The target is an Fe-S oxidoreductase from the TACK group.

Target sequence: MVRGFKYPVDVRFKCVRCALCCRDTASKVRRILLLPEEVGRLSRITGLKPEEFAEPVDGPYPYTHELKKVDGGCIFLRGNECTIYPFRPLVCRFYPFTLRVRGDEYVFEYTDECPGIGRGQVLGRRFYEELFKMFQKWKRLREGW

Starting antibody Fv, numbered sequentially along each chain: VH: QVQLQESGPGLVKPSETLSLTCTVSGFSVSFGILHWVRQAPGKGLEWLGVIFGDGDTTYNTPFTSRLTISVDTSKNQFSLKLSSVTAADTAVYYCAREGAPFFIHWGQGTLVTVSS VL: EIVLTQSPDFQSVTPKEKVTITCRASQSVGSSLHWYQQKPDQSPKLLIKHASTLQSGIPSRFSGSGSGTDFTLTINSLEAEDAATYYCQQSSDYPITFGQGTKLEIK

The predicted pose of the binder on its target:
């Protein structure tokens, strides 16, 4: 069944490159979960075997791995920059937003943890449509296996 | 097998532009994290810059005004241009692939001499 | 810019001896320090990644230790083929920097 989506209408967001989403904080242990397809893609990009950058995990479904950390931050972090930015996992592309099922529709939510929330222009429906298309593309790839 | 191979002129005149190409096999430069590193004769290694498969670059500070790194996905190559060269730019030039965060594959290196 | 200072610059060593090379960073790099071997007229070769993890295919006589600012590469029972120049490299921040190198020769 194909569901529509709702989104918050007054949210401003612009990434300020603080790398908060890539690091443990005083209140949160950061987990960057990977789909099986993402593990393979990152392996091809880096030339590394999966065990050199990721750990297997027992879910939550559909994730199979999480990125390793060095000194409390993502293994691919250099300074405040992601060394794999063009190839970021889905969870990193969504941050600070998440997509939840509520009743018969999807709902976008966000965390105030990100200092980019409240900056930039108000996000319109087109912004959320692009994230939703990305989610749908990954969902179709998984269903076709 | 992954291979990187530098090519270009071994002799460049002062004030001209040094131009090198790294030919890549075994992976696509579109998905690469690709570097130039040089080594003056008898000296240590000096990082010049990085290019990602999407064309984004970061250069070492002394080279920001003279260095251009670019990628050609159709030829599976990436290149270096260093303008206004002097004798201080005489070095062996290496292309290298980063396995984030370390250099996993290196080219064989090519000596470029800057001389009249 | 993070400066890496290696010690010694040069060492003449006897086979089967233990060799220790140090690398000191001008500010903390955590575990983001890597070691390379470069033989004459060859490109560098990765030995140790993340301060202490041995790269696949590298002999177990090589080991690395340290974190923060002080790092050590150790060769336990030197072999003649280990005559080379050794470099540390940090990946903690841009620009990427290398130590000045430590040249090992066989007596």
């Amino acid at each position: 069944m194909v569901r529509g989506f709702k989104y918050p209408v007054d949210v401003r967001f612009k990434c300020v490159r603080c790398a908060l989403c890539c690091r443990d904080t005083a209140s949160k242990v950061r987990r960057i979960l990977l789909l099986p397809e993402e593990v393979g893609r990152l392996s091809r990009i880096t030339g590394l075997k999966p065990e050199e950058f990721a750990e297997p995990v027992d879910g939550p479904y559909p994730y199979t791995h999480e990125l390793k950390k060095v000194d409390g931050g993502c293994i691919f972090l250099r300074g405040n920059e992601c060394t794999i930015y063009p190839f970021r996992p889905l969870v990193c592309r969504f941050y600070p937003f998440t997509l939840r099922v509520r009743g018969d529709e999807y709902v976008f939510e966000y965390t105030d943890e990100c200092p980019g929330i409240g900056r930039g222009q108000v996000l319109g429906r087109r912004f959320y449509e692009e994230l939703f298309k990305m989610f749908q593309k990954w969902k179709r790839l998984r269903e076709g296996w | 097998q992954v291979q990187l191979q530098e090519s270009g002129p071994g002799l460049v005149k002062p004030s001209e532009t040094l131009s090198l190409t790294c030919t890549v096999s075994g992976f696509s430069v579109s998905f690469g994290i690709l570097h130039w590193v040089r080594q003056a004769p008898g000296k240590g290694l000096e990082w010049l810059g990085v290019i990602f498969g999407d064309g984004d670059t970061t250069y070492n500070t002394p080279f920001t005004s003279r260095l251009t790194i670019s990628v050609d996905t159709s030829k599976n190559q990436f290149s270096l241009k260093l303008s206004s060269v002097t004798a201080a730019d005489t070095a062996v030039y290496y292309c290298a692939r980063e396995g984030a965060p370390f250099f996993i594959h290196w080219g064989q290196g090519t000596l470029v001499t800057v001389s009249s | 810019e993070i400066v890496l200072t290696q010690s010694p610059d040069f060492q003449s060593v006897t086979p089967k001896e233990k060799v220790t090379i140090t690398c000191r960073a001008s500010q903390s790099v955590g575990s983001s320090l890597h070691w390379y071997q470069q033989k004459p007229d060859q490109s560098p070769k990765l030995l140790i990644k993340h301060a202490s993890t041995l790269q696949s295919g590298i002999p177990s006589r090589f080991s690395g230790s340290g974190s923060g600012t002080d790092f050590t590469l150790t060769i336990n029972s030197l072999e003649a083929e280990d005559a080379a120049t050794y470099y540390c490299q940090q990946s903690s921040d841009y620009p990427i920097t290398f130590g000045q190198g430590t040249k090992l020769e066989i007596k």

All structures here are predicted, and every change in binding comes from a computational model's assessment of them, not from measurement.

What happens when heavy Gly99, which lies in CDR-H3 and just grazes the target's Thr46 and Leu48, is mutated to Phe? Predicted binding is sharply reduced, and the starting design remains the reference, the best version so far. The model cannot place this variant reliably on the target, so there are no new contacts to read. Glycine has no side chain, and a large ring probably finds no room here.

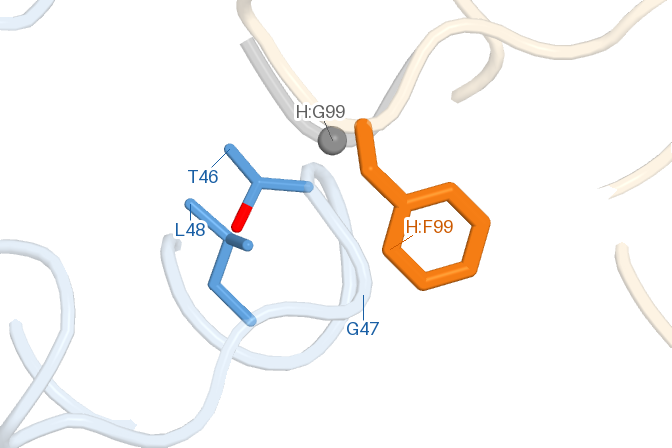
Heavy Gly99 to Phe, with the old residue in gray, the new side chain in orange and the target's Thr46, Gly47 and Leu48 in blue. The close-ups each come from a single predicted structure, whose polar contacts are dashed; a bond that most other predictions lack is treated as absent in the text.

Heavy Phe31, in CDR-H1, rests against the target's Ile45 and Phe87; how does a charged Glu fare in its place? The variant ranks higher and becomes the reference. Glu31 only brushes the target's Arg44, Ile45 and Phe87, but heavy Ile33 now meets target Ile45, and heavy Phe52 meets target Pro86. A negative charge near Arg44 may be favorable, and removing the ring may let neighboring side chains settle closer.

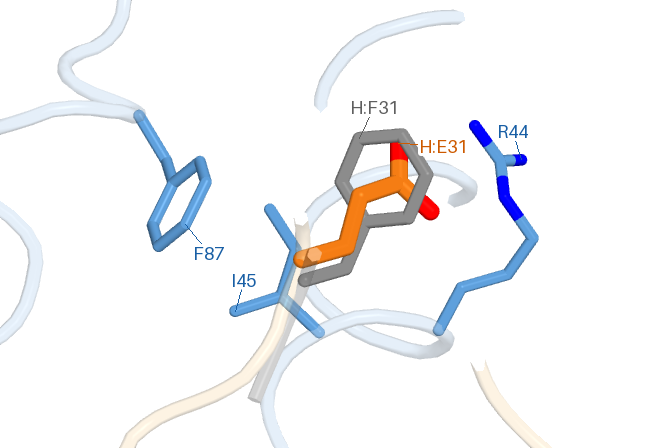
Heavy Phe31 to Glu, beside the target's Arg44, Ile45 and Phe87.

What does heavy Ile104 to Tyr do, at a CDR-H3 position in faint contact with the target's Thr46, Gly47 and Leu48? It is expected to hurt, so Ile stays. The tyrosine lies against target Gly47, yet that closer contact brings no benefit. Perhaps a compact aliphatic side chain suits this spot better than a long ring with a polar tip.

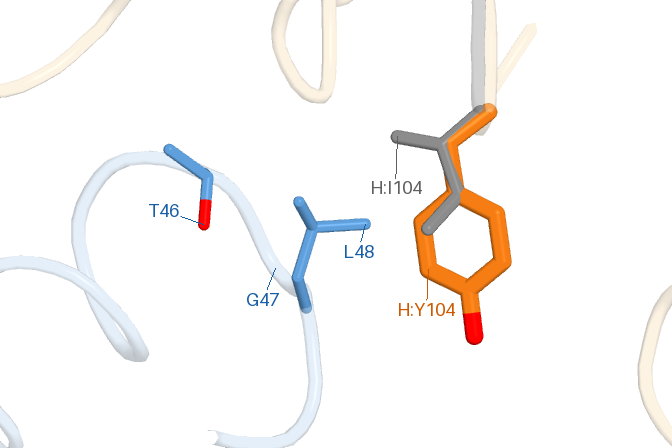
Heavy Ile104 to Tyr, with the target's Thr46, Gly47 and Leu48.

In CDR-H2, heavy Phe52 leans on the target's Thr83 and Pro86. How does Leu compare? Predicted affinity is higher, and Leu52 joins Glu31 in the reference's heavy chain. The leucine keeps the contact with Pro86, whose ring is a natural partner for a nonpolar side chain, and gives up Thr83. These contacts alone do not explain the gain.

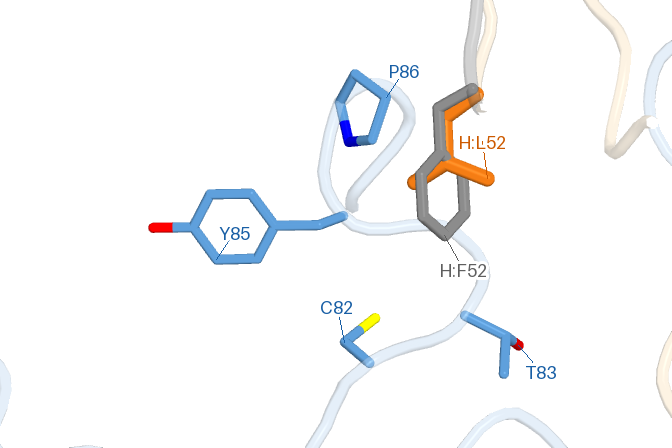
Heavy Phe52 to Leu, near the target's Cys82, Thr83, Tyr85 and Pro86.

What if heavy Gly99, still skimming the target's Thr46 and Leu48, becomes a flexible, polar Gln? This design ranks lower, and the glycine is kept. The glutamine presses against both target residues, while the backbone hydrogen bond from heavy Pro101 to target Arg78 disappears. Since Phe also does poorly here, the loop probably needs either the small size of glycine or its unusual backbone freedom.

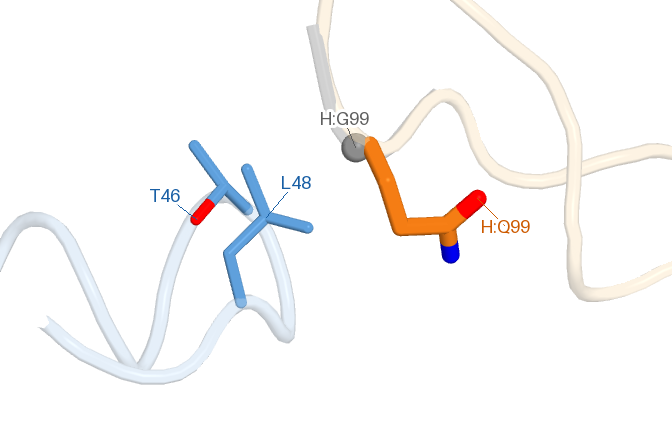
Heavy Gly99 to Gln, next to the target's Thr46 and Leu48.

Heavy Phe102, also in CDR-H3, sits against the target's Leu48. What follows from mutating it to Leu? Predicted binding is reduced, and the reference keeps Phe. The new leucine finds no lasting contact with the target, and heavy Pro101 again loses its hydrogen bond to target Arg78. Being hydrophobic is apparently not enough: reaching Leu48 seems to take the length and broad face of the ring.

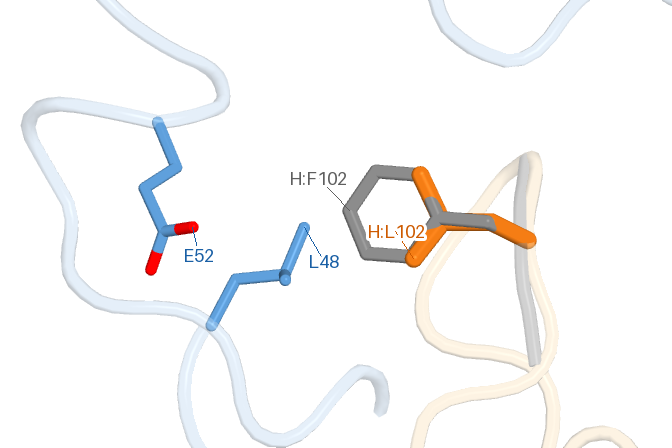
Heavy Phe102 to Leu, with the target's Leu48 and Glu52.

How does the design respond to heavy Asp54 to Ser, where the CDR-H2 aspartate touches the target's Pro86? Predicted binding is unchanged, so the mutation is not carried forward. Serine makes the same contact with the proline, which suggests that the negative charge contributes little here.

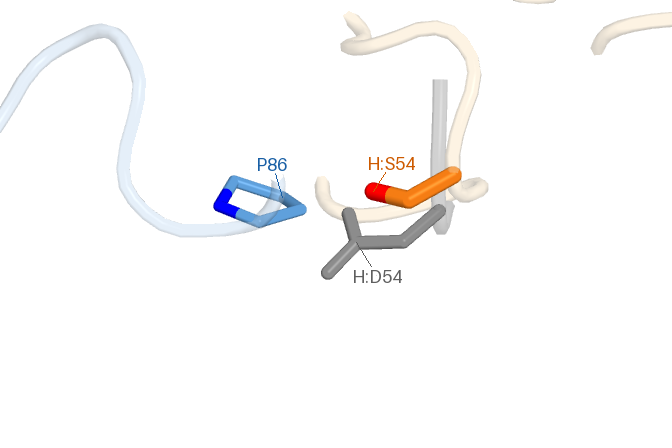
Heavy Asp54 to Ser, beside the target's Pro86.

Heavy Leu52 rests on the target's Pro86; what comes of replacing it with Trp? The two rank about equally, and Leu stays. Tryptophan lies against the target's Thr83 and Pro86 and forms a hydrogen bond to the Thr83 backbone. Added contacts need not add predicted affinity, perhaps because a new hydrogen bond merely replaces one with water. Since so large a ring is tolerated, the earlier gain over Phe is unlikely to be simple relief of crowding.

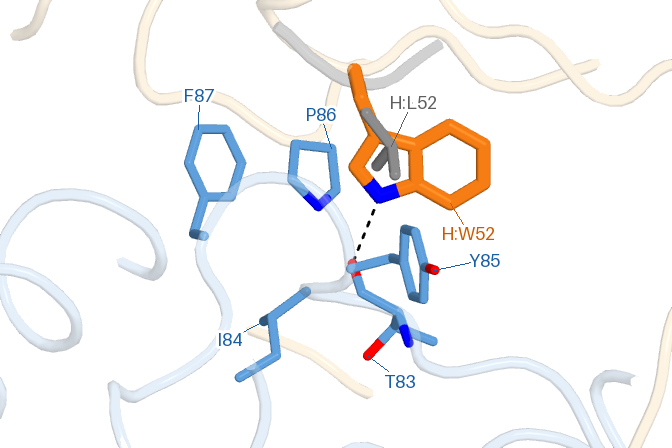
Heavy Leu52 to Trp, along the target's stretch from Thr83 to Phe87.

What is the effect of heavy Ser30 to Thr, at a CDR-H1 position that only just reaches the target's Phe87? Predicted affinity stays about level, and the reference stands. Threonine is just as marginal a neighbor to Phe87, so its extra methyl group probably has little to act on. Elsewhere, light Ser31 gains a hydrogen bond to target Asp71, with no evident benefit.

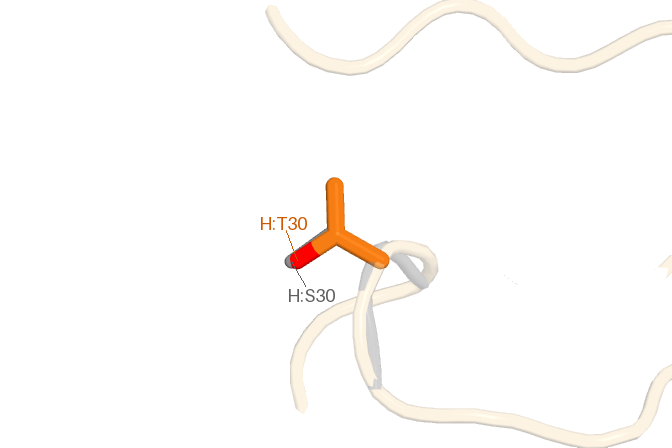
Heavy Ser30 to Thr, with no target residue close enough to be drawn.

Nearby, heavy Ile33 makes a nonpolar contact with the target's Ile45. How does Arg do there? Predicted affinity is lower, and Ile is retained. The arginine leaves Ile45 for the target's Thr83 and Ile84, forming a hydrogen bond to the Thr83 backbone. A likely cost is that its charged group must shed water beside a largely nonpolar surface, with no salt bridge in return.

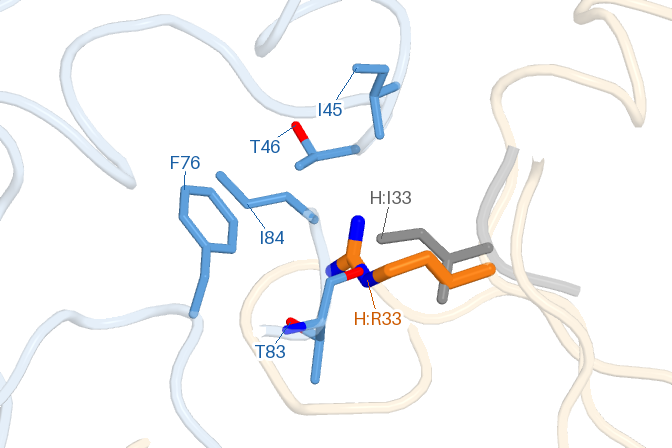
Heavy Ile33 to Arg, among the target's Ile45, Thr46, Phe76, Thr83 and Ile84.

Light Lys49, a framework residue, forms a salt bridge with the target's Glu52. What happens when it becomes Ala? The ranking hardly moves, and Lys remains in the reference. Alanine has no stable target contact, but heavy Ala100 picks up target Ile75, heavy Ile104 picks up target Leu48, and light Ser31 adds a hydrogen bond to target Asp71. Either these gains offset the loss or the salt bridge is worth little, as is common for those exposed to water.

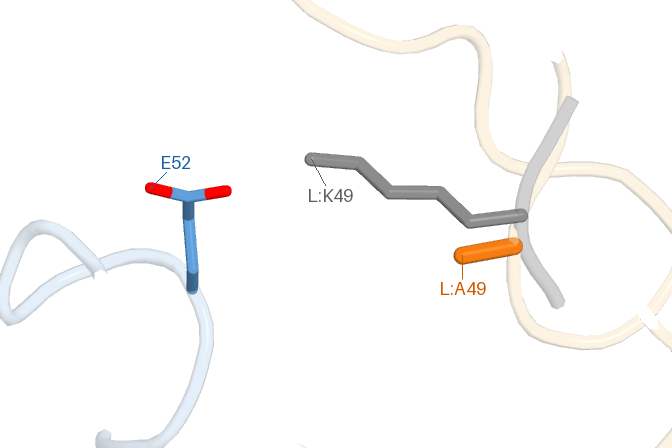
Light Lys49 to Ala, opposite the target's Glu52.

And if light Lys49, the partner of target Glu52, becomes His? This round also leaves predicted binding unchanged and the reference as it is. Histidine does not hold on to the target. Heavy Ala100 and Ile104 make the same gains as before, light His50 reaches target Val70, and heavy Pro101 loses its hydrogen bond to target Arg78. Taken together, the Ala and His variants suggest that the salt bridge is dispensable.

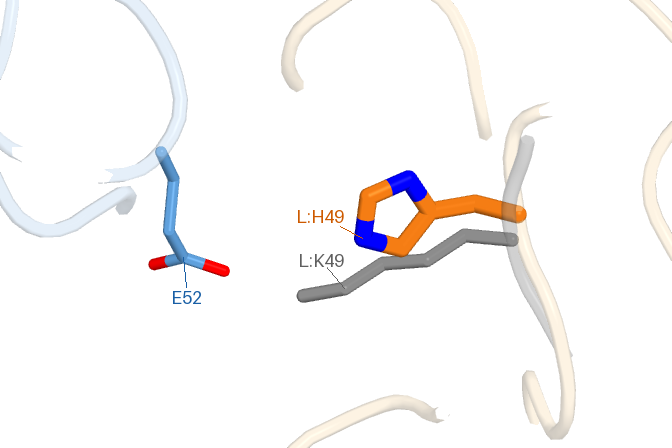
Light Lys49 to His, opposite the target's Glu52.

In CDR-L3, the backbone of light Ser92 forms a hydrogen bond with the backbone of target Gly79. What does a mutation to Tyr bring? It is expected neither to help nor to hurt, and Ser stays. The same hydrogen bond persists with tyrosine. Because that bond uses only main-chain atoms, the side chain probably has considerable freedom.

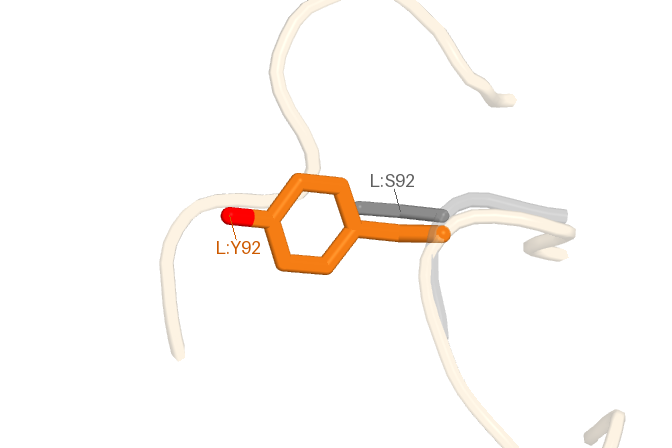
Light Ser92 to Tyr, with no target residue near enough to be shown.

How does heavy Ile33, in contact with the target's Ile45, compare with its isomer Leu? They rank about the same, so the reference keeps Ile. Leucine shifts to target Ile84, trading one hydrophobic partner for another. Set beside the Arg result, this suggests that nonpolar character matters more here than which isoleucine is touched.

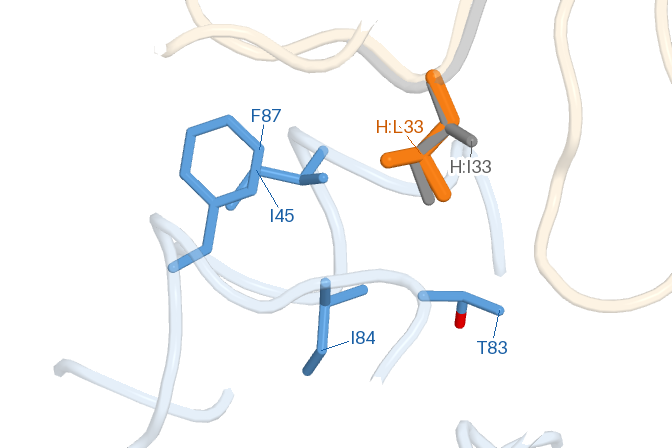
Heavy Ile33 to Leu, with the target's Ile45, Thr83, Ile84 and Phe87.

What about heavy Leu52 to Asn, which puts a polar amide where the leucine meets target Pro86? Predicted binding is essentially unchanged, and Leu is kept. Asparagine rests on Pro86 as well. Leu, Trp and Asn thus perform alike while Phe ranks below Leu, a pattern that neither size nor polarity explains.

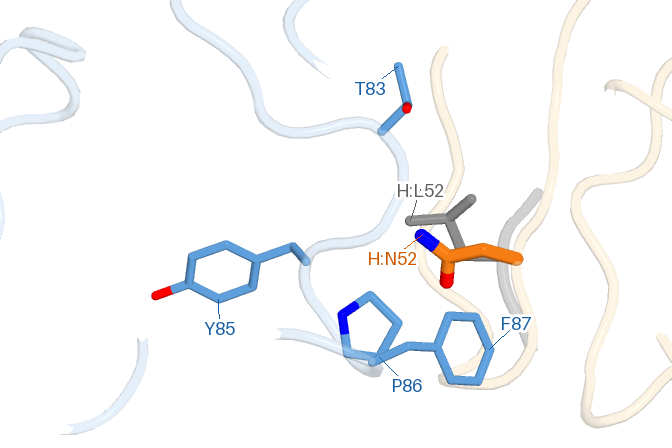
Heavy Leu52 to Asn, near the target's Thr83, Tyr85, Pro86 and Phe87.

Heavy Pro101, in CDR-H3, uses its backbone to form a hydrogen bond with the target's Arg78. What results from exchanging this rigid residue for Gly? Predicted binding is improved, and the variant becomes the reference. Glycine loses the hydrogen bond and only grazes Arg78, but heavy Ala100 now contacts target Ile75, and light Ser31 gains a hydrogen bond to target Asp71. A more flexible loop may settle better against the target, although both new contacts also appear in neutral rounds and cannot by themselves account for the gain.

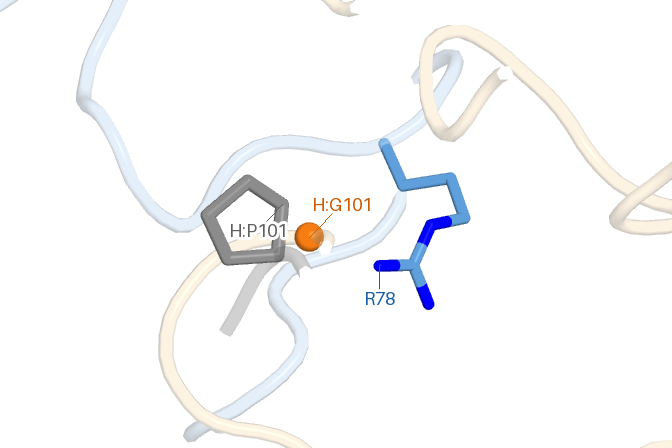
Heavy Pro101 to Gly, beside the target's Arg78.

The best design overall carries three heavy-chain mutations, Phe31 to Glu, Phe52 to Leu and Pro101 to Gly. It ranks far higher than the start, and its interface is predicted with confidence.

Final sequence: VH: QVQLQESGPGLVKPSETLSLTCTVSGFSVSEGILHWVRQAPGKGLEWLGVILGDGDTTYNTPFTSRLTISVDTSKNQFSLKLSSVTAADTAVYYCAREGAGFFIHWGQGTLVTVSS VL: EIVLTQSPDFQSVTPKEKVTITCRASQSVGSSLHWYQQKPDQSPKLLIKHASTLQSGIPSRFSGSGSGTDFTLTINSLEAEDAATYYCQQSSDYPITFGQGTKLEIK

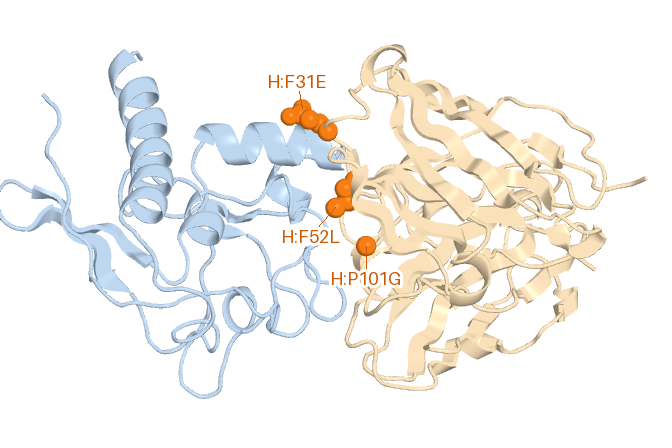
The whole final complex, with the target in pale blue, the binder in pale orange and the side chains that differ from the start as orange spheres.

What, then, does this target want from a binder? The predictions favor acidic partners for its arginines. In the final model, heavy Glu31 forms salt bridges with the target's helical Arg41 and Arg44, which are not seen when the mutation first enters. Heavy Glu98 pairs with target Arg78, a loop residue also held by light Tyr94, light Ile96 and the backbone of light Ser91, though no round tests these four binder positions.

Between the charged sites, the predictions favor nonpolar side chains that fit closely: Ile or Leu at heavy 33 by the target's Ile45 and Ile84, and Phe at heavy 102 and Ile at heavy 104 against target Leu48. Glycine is preferred at heavy 99 and 101, flanking heavy Ala100 where it meets the target's Ile75 and Phe76. Target Pro86 accepts Leu, Trp or Asn at heavy 52, while heavy 30, heavy 54, light 49 and light 92 tolerate the replacements tried.

In the heavy chain, the predictions argue against added bulk at 99, Arg at 33, Tyr at 104, Leu at 102, and a return to Phe at 31 or 52 or to Pro at 101.